# A minibinder on the C-terminal surface of RNA pyrophosphohydrolase

The binder covers a largely helical surface near the C-terminus of RNA pyrophosphohydrolase. Tryptophan, proline and leucine side chains form an exposed nonpolar patch there, bordered by arginine, lysine and glutamate.

Target sequence: MIDSDGFRPNVGIILANEAGQVLWARRINQEAWQFPQGGINDRETPEEALYRELNEEVGLEAGDVRILACTRGWLRYRLPQRLVRTHSQPLCIGQKQKWFLLRLMSDEARVRMDITSKPEFDGWRWVSYWYPLGQVVTFKREVYRRALKELAPRLLARD

Starting binder, 64 residues: MEEFDFKYVDDDKDLIEFFKKFRRYLKENGDGEESKKRKKLAEKLMEEYAKYEGISLKDFDFDN

Here is the predicted structure of the unmutated complex.
Amino acid sequence: MIDSDGFRPNVGIILANEAGQVLWARRINQEAWQFPQGGINDRETPEEALYRELNEEVGLEAGDVRILACTRGWLRYRLPQRLVRTHSQPLCIGQKQKWFLLRLMSDEARVRMDITSKPEFDGWRWVSYWYPLGQVVTFKREVYRRALKELAPRLLARD
Amino acid sequence: MEEFDFKYVDDDKDLIEFFKKFRRYLKENGDGEESKKRKKLAEKLMEEYAKYEGISLKDFDFDN
């Protein structure tokens, strides 16, 4: 549900392996890479949306991961004006996101991006933790910076 | 090994202070294989963070 300020609620997924690398995904039929993300449906908690998006976009189940941390507040980005649908009611001007740092607990062979009939991604690879800051589309970069900074300490937690 | 207190990190100052404290904690609290892996990862995270943010590695130097 778009809030009174025009922001759609959303979750982002930073999935880490034991080496501290993170899953970086390629948008289907594009040379555009990003972390998996998706909208929070009405009546979903952010964690419920996380597990649904994890399954739909990455093919993993709750038992395949452990939540290491979630960002405390909403991180907002505005859409570039060319992407704003000015005729939509209510008007959506951007997204507000909660970001989850996950540890992969299962074999990486379980990652599947072709589960649904409308996949968002067609490939993925492990990259270093900060690498996405230099690669992500500009309008998402500050949200990525804030999320990665807030979550980085928990990558080092003993478990 | 004693547990490290993972306080909330909000900005660059907090993250720099986190790296300083965590490196000290690992130096003082064990040499097991897990501690070695965490030390290597922490150094990598710190160095790459500094590179991407344009922060001098001197900002991570401490009077010990």

Two binder helices and an N-terminal loop meet the target's Trp130, Pro153 and Leu156 and the charged residues around them. All structures and binding outcomes here come from computation, not experiment. Each mutant is built on and compared with the template, the best design so far, which is initially the starting binder. Mutations always refer to the binder.

## V9A and D12Q

Predicted affinity is lower with V9A and D12Q. Ala9 keeps valine's contact with the target's Pro153 and adds a backbone hydrogen bond to Glu150, but neutral Gln12 cannot maintain aspartate's salt bridge to Lys149. The binder's Phe6 also leaves Pro153 and Arg154. Either mutation could be responsible.

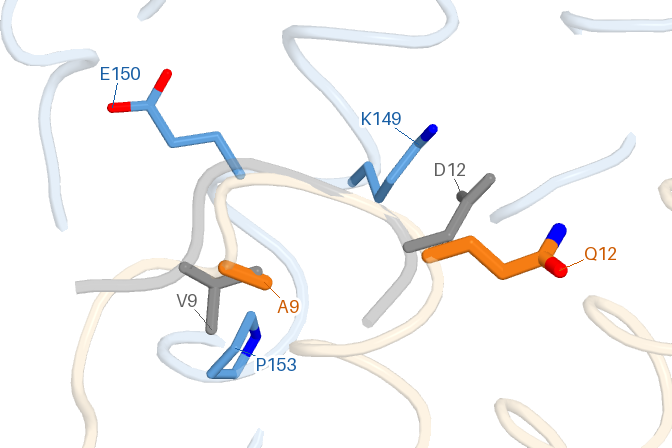
V9A and D12Q near the target's Lys149, Glu150 and Pro153, with old side chains in gray, new ones in orange and target residues in blue. Only one of the repeated predictions is pictured each time, with dashes for its possible hydrogen bonds; some don't hold up in repeat predictions, and the text doesn't count them.

## Y8L and D10E

Together, Y8L and D10E are predicted to be neutral. Leucine preserves tyrosine's packing against the target's Arg72 and Glu150 and also reaches Leu151. Glu10 grazes Arg146, where aspartate had no lasting partner. Small losses elsewhere may offset these gains, and the template stays.

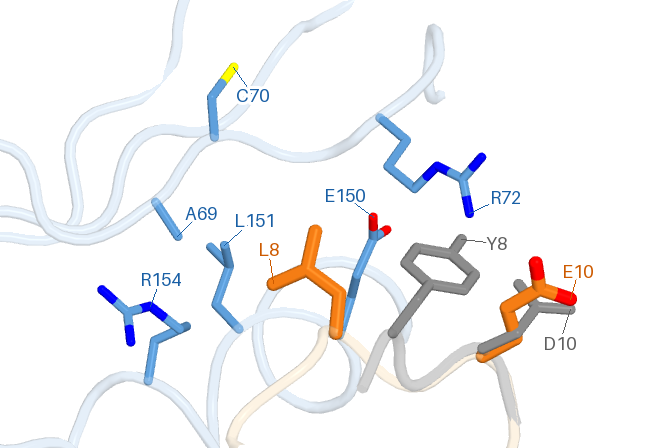
Y8L and D10E with the target's Arg72, Glu150 and Leu151.

## Y8F and Y49I

The Y8F/Y49I mutant comes out behind in the prediction. Phe8 trades packing against the target's Arg72 for a backbone hydrogen bond and lies along Lys149, Glu150 and Pro153. Ile49 keeps tyrosine's partners, Trp130 and Lys149. The binder's Val9, Leu45 and Glu48 each lose contact, so the cost may be indirect.

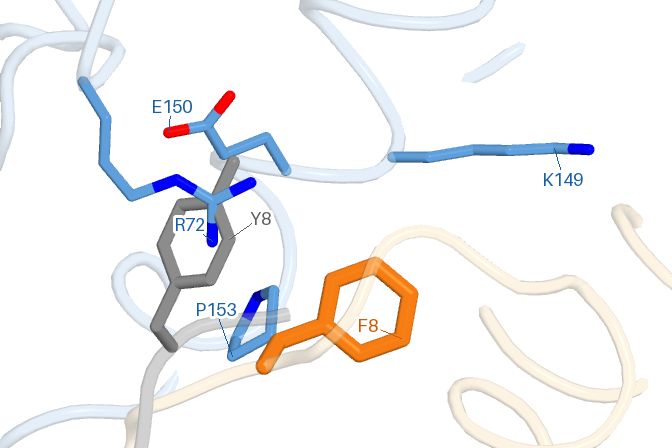
Y8F beside the target's Arg72, Lys149, Glu150 and Pro153.

## Y8L and Y52I

Predicted affinity is essentially unchanged by Y8L with Y52I. Leu8 again adds the target's Leu151. Ile52 retains Trp130 while exchanging Tyr131 for Leu133, a suitable neighbor for an aliphatic side chain. The binder's Phe6 loses Arg154, however, and neither mutation is kept.

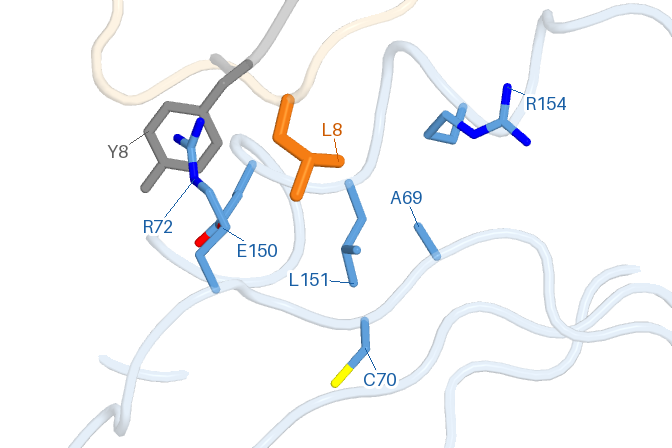
Y8L among the target's Arg72, Glu150 and Leu151.

## E34Y and R38W

The modelled interaction gets weaker with E34Y and R38W. Tyr34 lies against the target's Arg158, which glutamate only brushed, and Trp38 touches Leu156 and Arg158. Removing Arg38 relieves a close approach of positive charges but sacrifices its hydrogen bond to the Leu156 backbone. Aromatic packing may be a poor substitute for that bond.

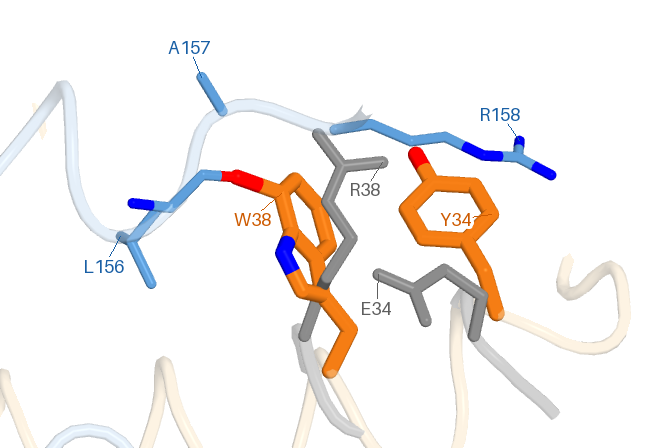
R38W and E34Y near the target's Leu156, Ala157 and Arg158.

## F6V and K44Q

F6V combined with K44Q is expected to hurt. The binder's Phe6 spans the target's Pro153, Arg154, Leu156 and Ala157, whereas the shorter valine reaches only Pro153 and Arg154. Position 44 merely swaps a glancing contact with Ser128 for one with Ala19. Reduced nonpolar coverage is the likelier cause.

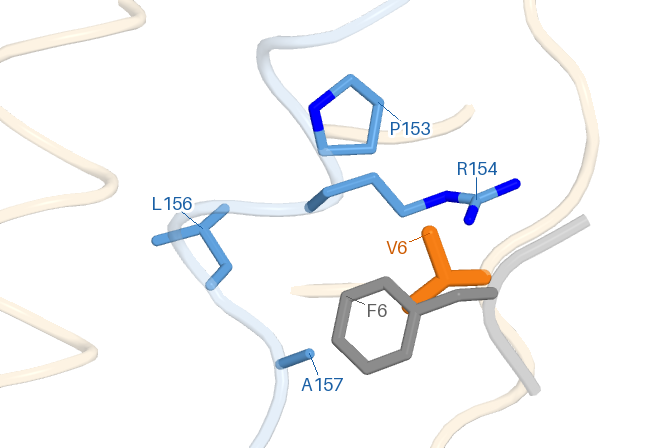
F6V against the target's Pro153, Arg154, Leu156 and Ala157.

## M1D and F22V

The pair M1D and F22V lowers predicted affinity. Asp1 gives up methionine's faint contact with the target's Arg158. Val22 still touches Leu156, as phenylalanine did, but the binder's Phe6 no longer does. A large ring at position 22 may help organize the packing around this leucine.

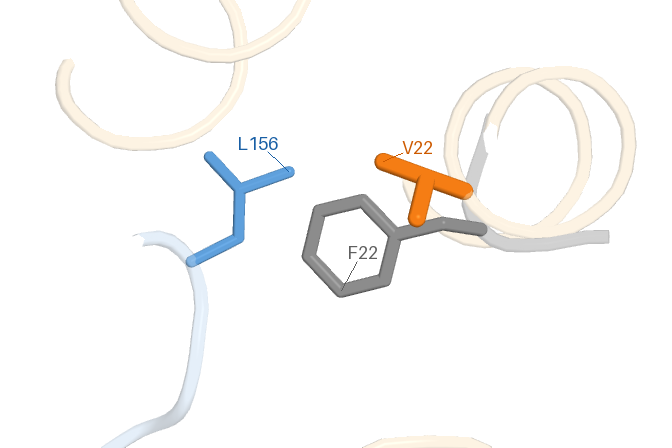
F22V next to the target's Leu156.

## D12L and R38E

D12L with R38E is predicted to be strongly deleterious. Leu12 loses the salt bridge to the target's Lys149. Glu38 turns a like-charge pairing with Arg158 into a salt bridge, yet cannot donate arginine's hydrogen bond to the Leu156 backbone. The new charge complementarity apparently falls well short of covering the losses.

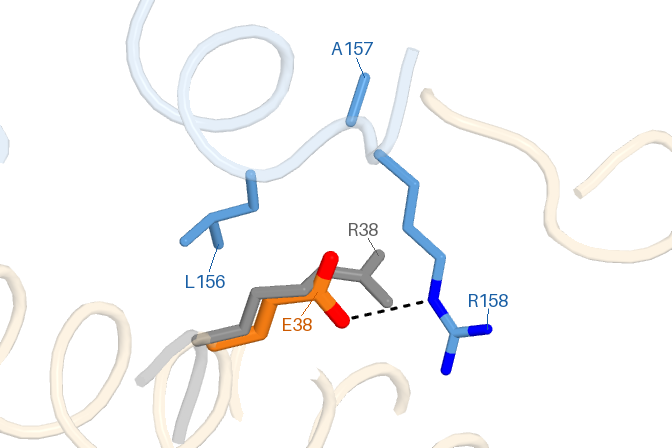
R38E with the target's Leu156, Ala157 and Arg158.

## F22I and E34L

With F22I and E34L, the modelled interaction gets much weaker. Ile22 still meets the target's Leu156, and Leu34 skims Arg158 as glutamate did. Farther away, the binder's Tyr52 moves from Trp130 and Tyr131 to Leu133. These contacts do not readily explain so large a drop.

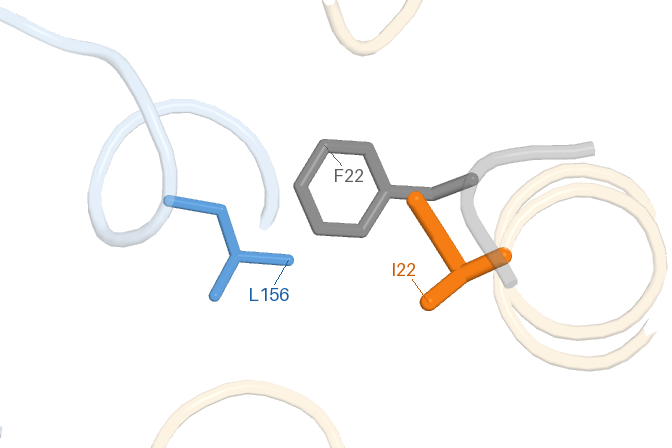
F22I beside the target's Leu156.

## K44Q and Y52N

The mutant carrying K44Q and Y52N falls behind in the prediction. Gln44 remains peripheral, and the small, polar Asn52 only grazes the target's Trp130 and Tyr131, where tyrosine made real contact. The binder's Glu48 gains hydrogen bonds to their backbone, but these seem not to replace the nonpolar packing.

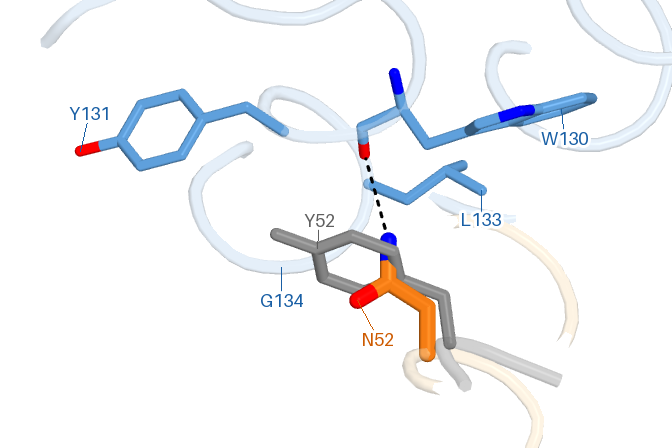
Y52N near the target's Trp130, Tyr131, Leu133 and Gly134.

## L15I and Y52F

Predicted affinity drops with L15I and Y52F. The binder's Leu15 bridges the target's Trp130, Lys149 and Pro153, while isoleucine, branching closer to the backbone, keeps only Pro153. Phe52 leaves Trp130 and Tyr131 and just brushes Gly134. Both mutations uncover Trp130, a plausible reason for the decline.

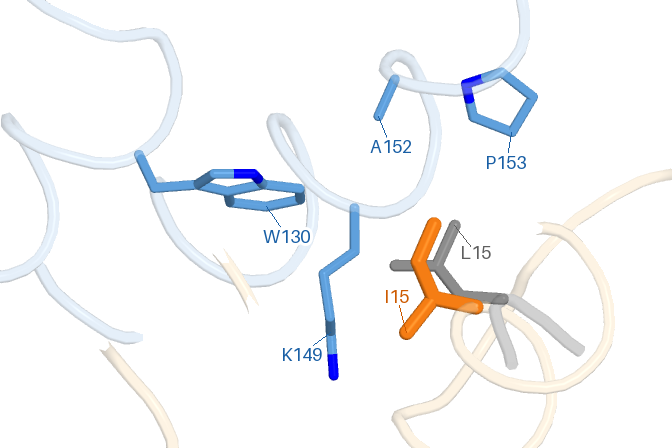
L15I with the target's Trp130, Lys149, Ala152 and Pro153.

## Y8F and F22V

Pairing Y8F with F22V is expected to hurt. Phe8 keeps tyrosine's contacts with the target's Arg72 and Glu150, and Val22 stays on Leu156. The binder's Phe6, however, loses Leu156 and Ala157. Both F22V mutants thus displace Phe6 from Leu156, suggesting that Phe22 supports it.

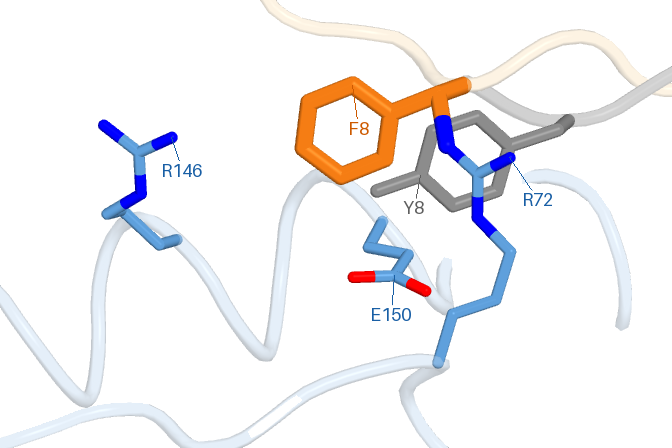
Y8F near the target's Arg72, Arg146 and Glu150.

## D11S and D12Q

Predicted affinity is higher with D11S and D12Q, and this mutant becomes the template. Asp11 had no lasting partner and Asp12 formed a salt bridge with the target's Lys149; both replacements touch that lysine only lightly. The binder's Glu34 gains a salt bridge to Arg158.

Removing charges from the acidic run at binder positions 10 to 12 may ease internal repulsion. The Lys149 bridge is evidently dispensable here, which casts suspicion on V9A in the first mutant.

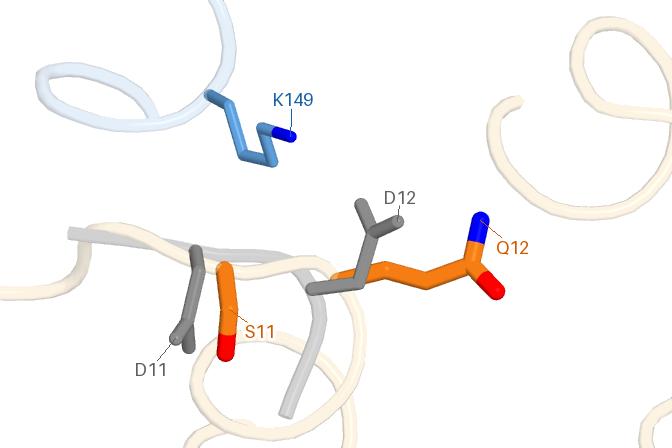
D12Q and D11S beside the target's Lys149.

## Y8K and E34Y

The Y8K/E34Y mutant comes out far behind in the prediction. Lys8 abandons the target's Arg72 and Glu150, perhaps repelled by the arginine. Tyr34 replaces the Arg158 salt bridge with hydrogen bonds to the backbone of Ala157 and Arg158. The binder settles into a different position, with its Met1 taking over Leu156 and Ala157 from Phe6, and Val9 leaving Pro153.

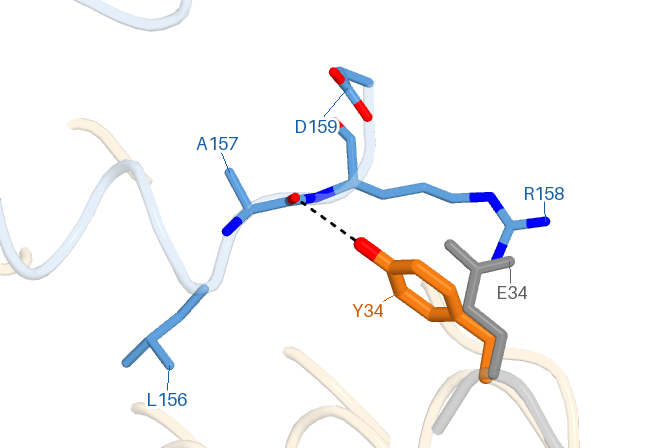
E34Y with the target's Leu156, Ala157, Arg158 and Asp159.

## D10Y and K37N

D10Y and K37N leave the modelled interaction about as strong as before. Tyr10 rests against the target's Arg146, which aspartate only brushed, while Asn37 loses lysine's slight contact with the target's Glu18. These edge positions appear tolerant, and the template is unchanged.

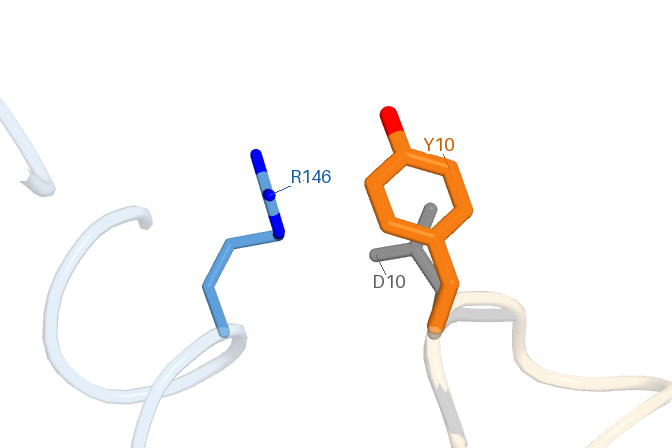
D10Y against the target's Arg146.

## D10E and Y52I

The combination of D10E and Y52I is predicted to be beneficial, and both are carried forward. Glu10, like aspartate, makes only light contact with the target's Lys149. Ile52 again holds Trp130 and trades Tyr131 for Leu133, while the binder's Glu34 loses its bridge to Arg158.

Aliphatic packing at position 52 is a plausible contributor. Yet each mutation was part of a neutral pair with Y8L on the earlier template, so the benefit may depend on context.

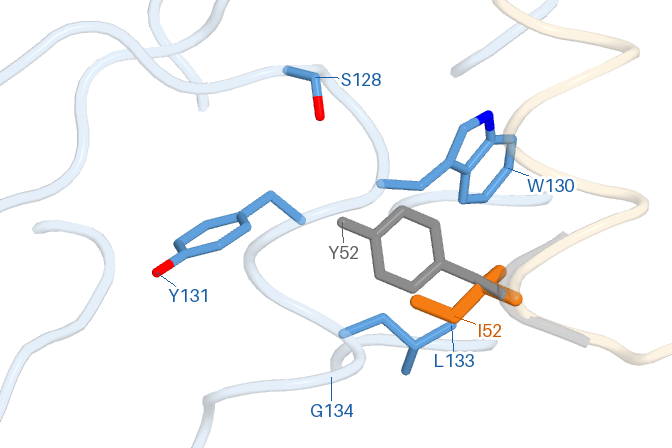
Y52I among the target's Trp130, Tyr131, Leu133 and Gly134.

## V9A and M46I

The modelled interaction weakens with V9A and M46I. Ala9 retains valine's contact with the target's Lys149 but loses Pro153, and neither residue at position 46 steadily engages the target. As in the other V9A mutant, the binder's Phe6 leaves Pro153 and Arg154, suggesting that valine helps seat the loop.

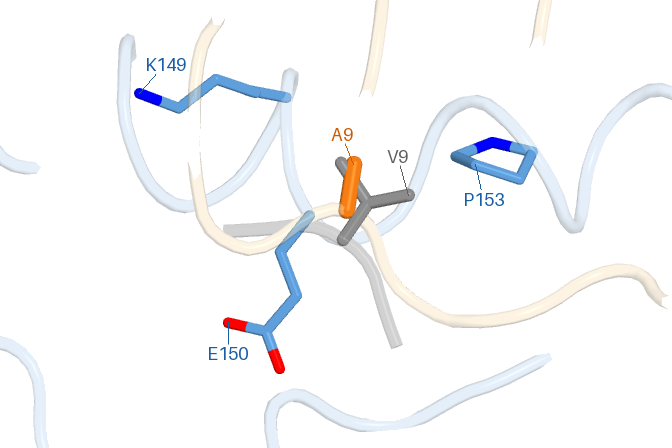
V9A near the target's Lys149, Glu150 and Pro153.

## Y8L and R38I

Y8L together with R38I gives lower predicted affinity. Leu8 adds the target's Leu151, as before. Ile38 still touches Arg158 but cannot hydrogen-bond to the Leu156 backbone, and the binder's Lys37 loses a salt bridge to the target's Glu18. Since Y8L was tolerated in other pairs, R38I is the likelier culprit.

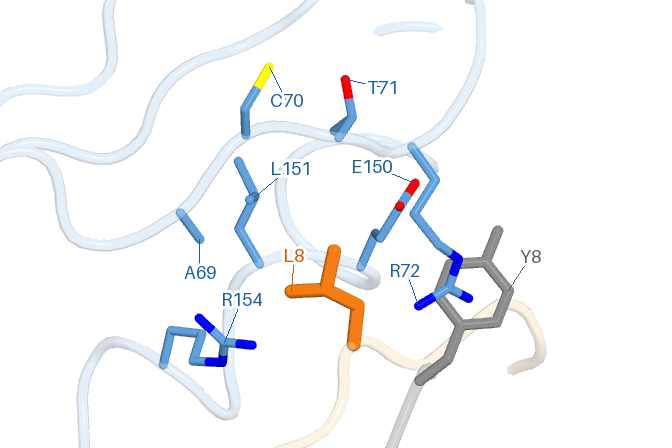
Y8L with the target's Arg72, Glu150 and Leu151.

## The final design

The best design carries D10E, D11S, D12Q and Y52I. It comes out ahead of the starting binder in the prediction, and its interface is modelled with confidence.

Final sequence: MEEFDFKYVESQKDLIEFFKKFRRYLKENGDGEESKKRKKLAEKLMEEYAKIEGISLKDFDFDN

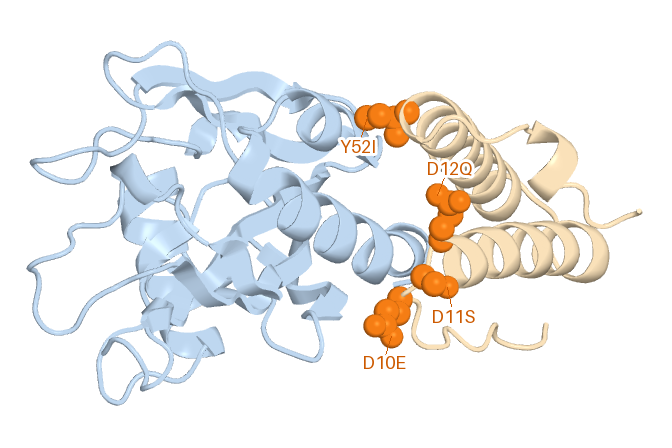
The whole final complex, with the target in pale blue, the binder in pale orange and side chains that differ from the start as orange spheres.

## What this target wants

The predictions favor thorough nonpolar coverage of the target's Trp130, Pro153 and Leu156. The binder's Phe6, Val9, Leu15 and Phe18 cover the proline. Phe6 and Phe18 also join Phe22, Leu41, Ala42 and Leu45 around Leu156, while Leu15, Tyr49 and Ile52 cover the tryptophan. Because mutations come in pairs, individual preferences remain inferences.

The favored binder has large aromatics at positions 6 and 22, valine at 9, leucine at 15, tyrosine or leucine at 8, and isoleucine at 52. Arg38 appears worth keeping for its hydrogen bond to the target's Leu156 backbone, despite the nearby positive charge. Neutral polar residues suit binder positions 11 and 12, and salt bridges from Lys37 and Glu53 to the target's Glu18 and Arg145 complete the rim.

The predictions argue against shrinking the nonpolar anchors, putting lysine at binder position 8 or asparagine at 52, and replacing Glu34 or Arg38 with hydrophobic residues. A mutation that gains a local contact should always be weighed against what its neighbors lose.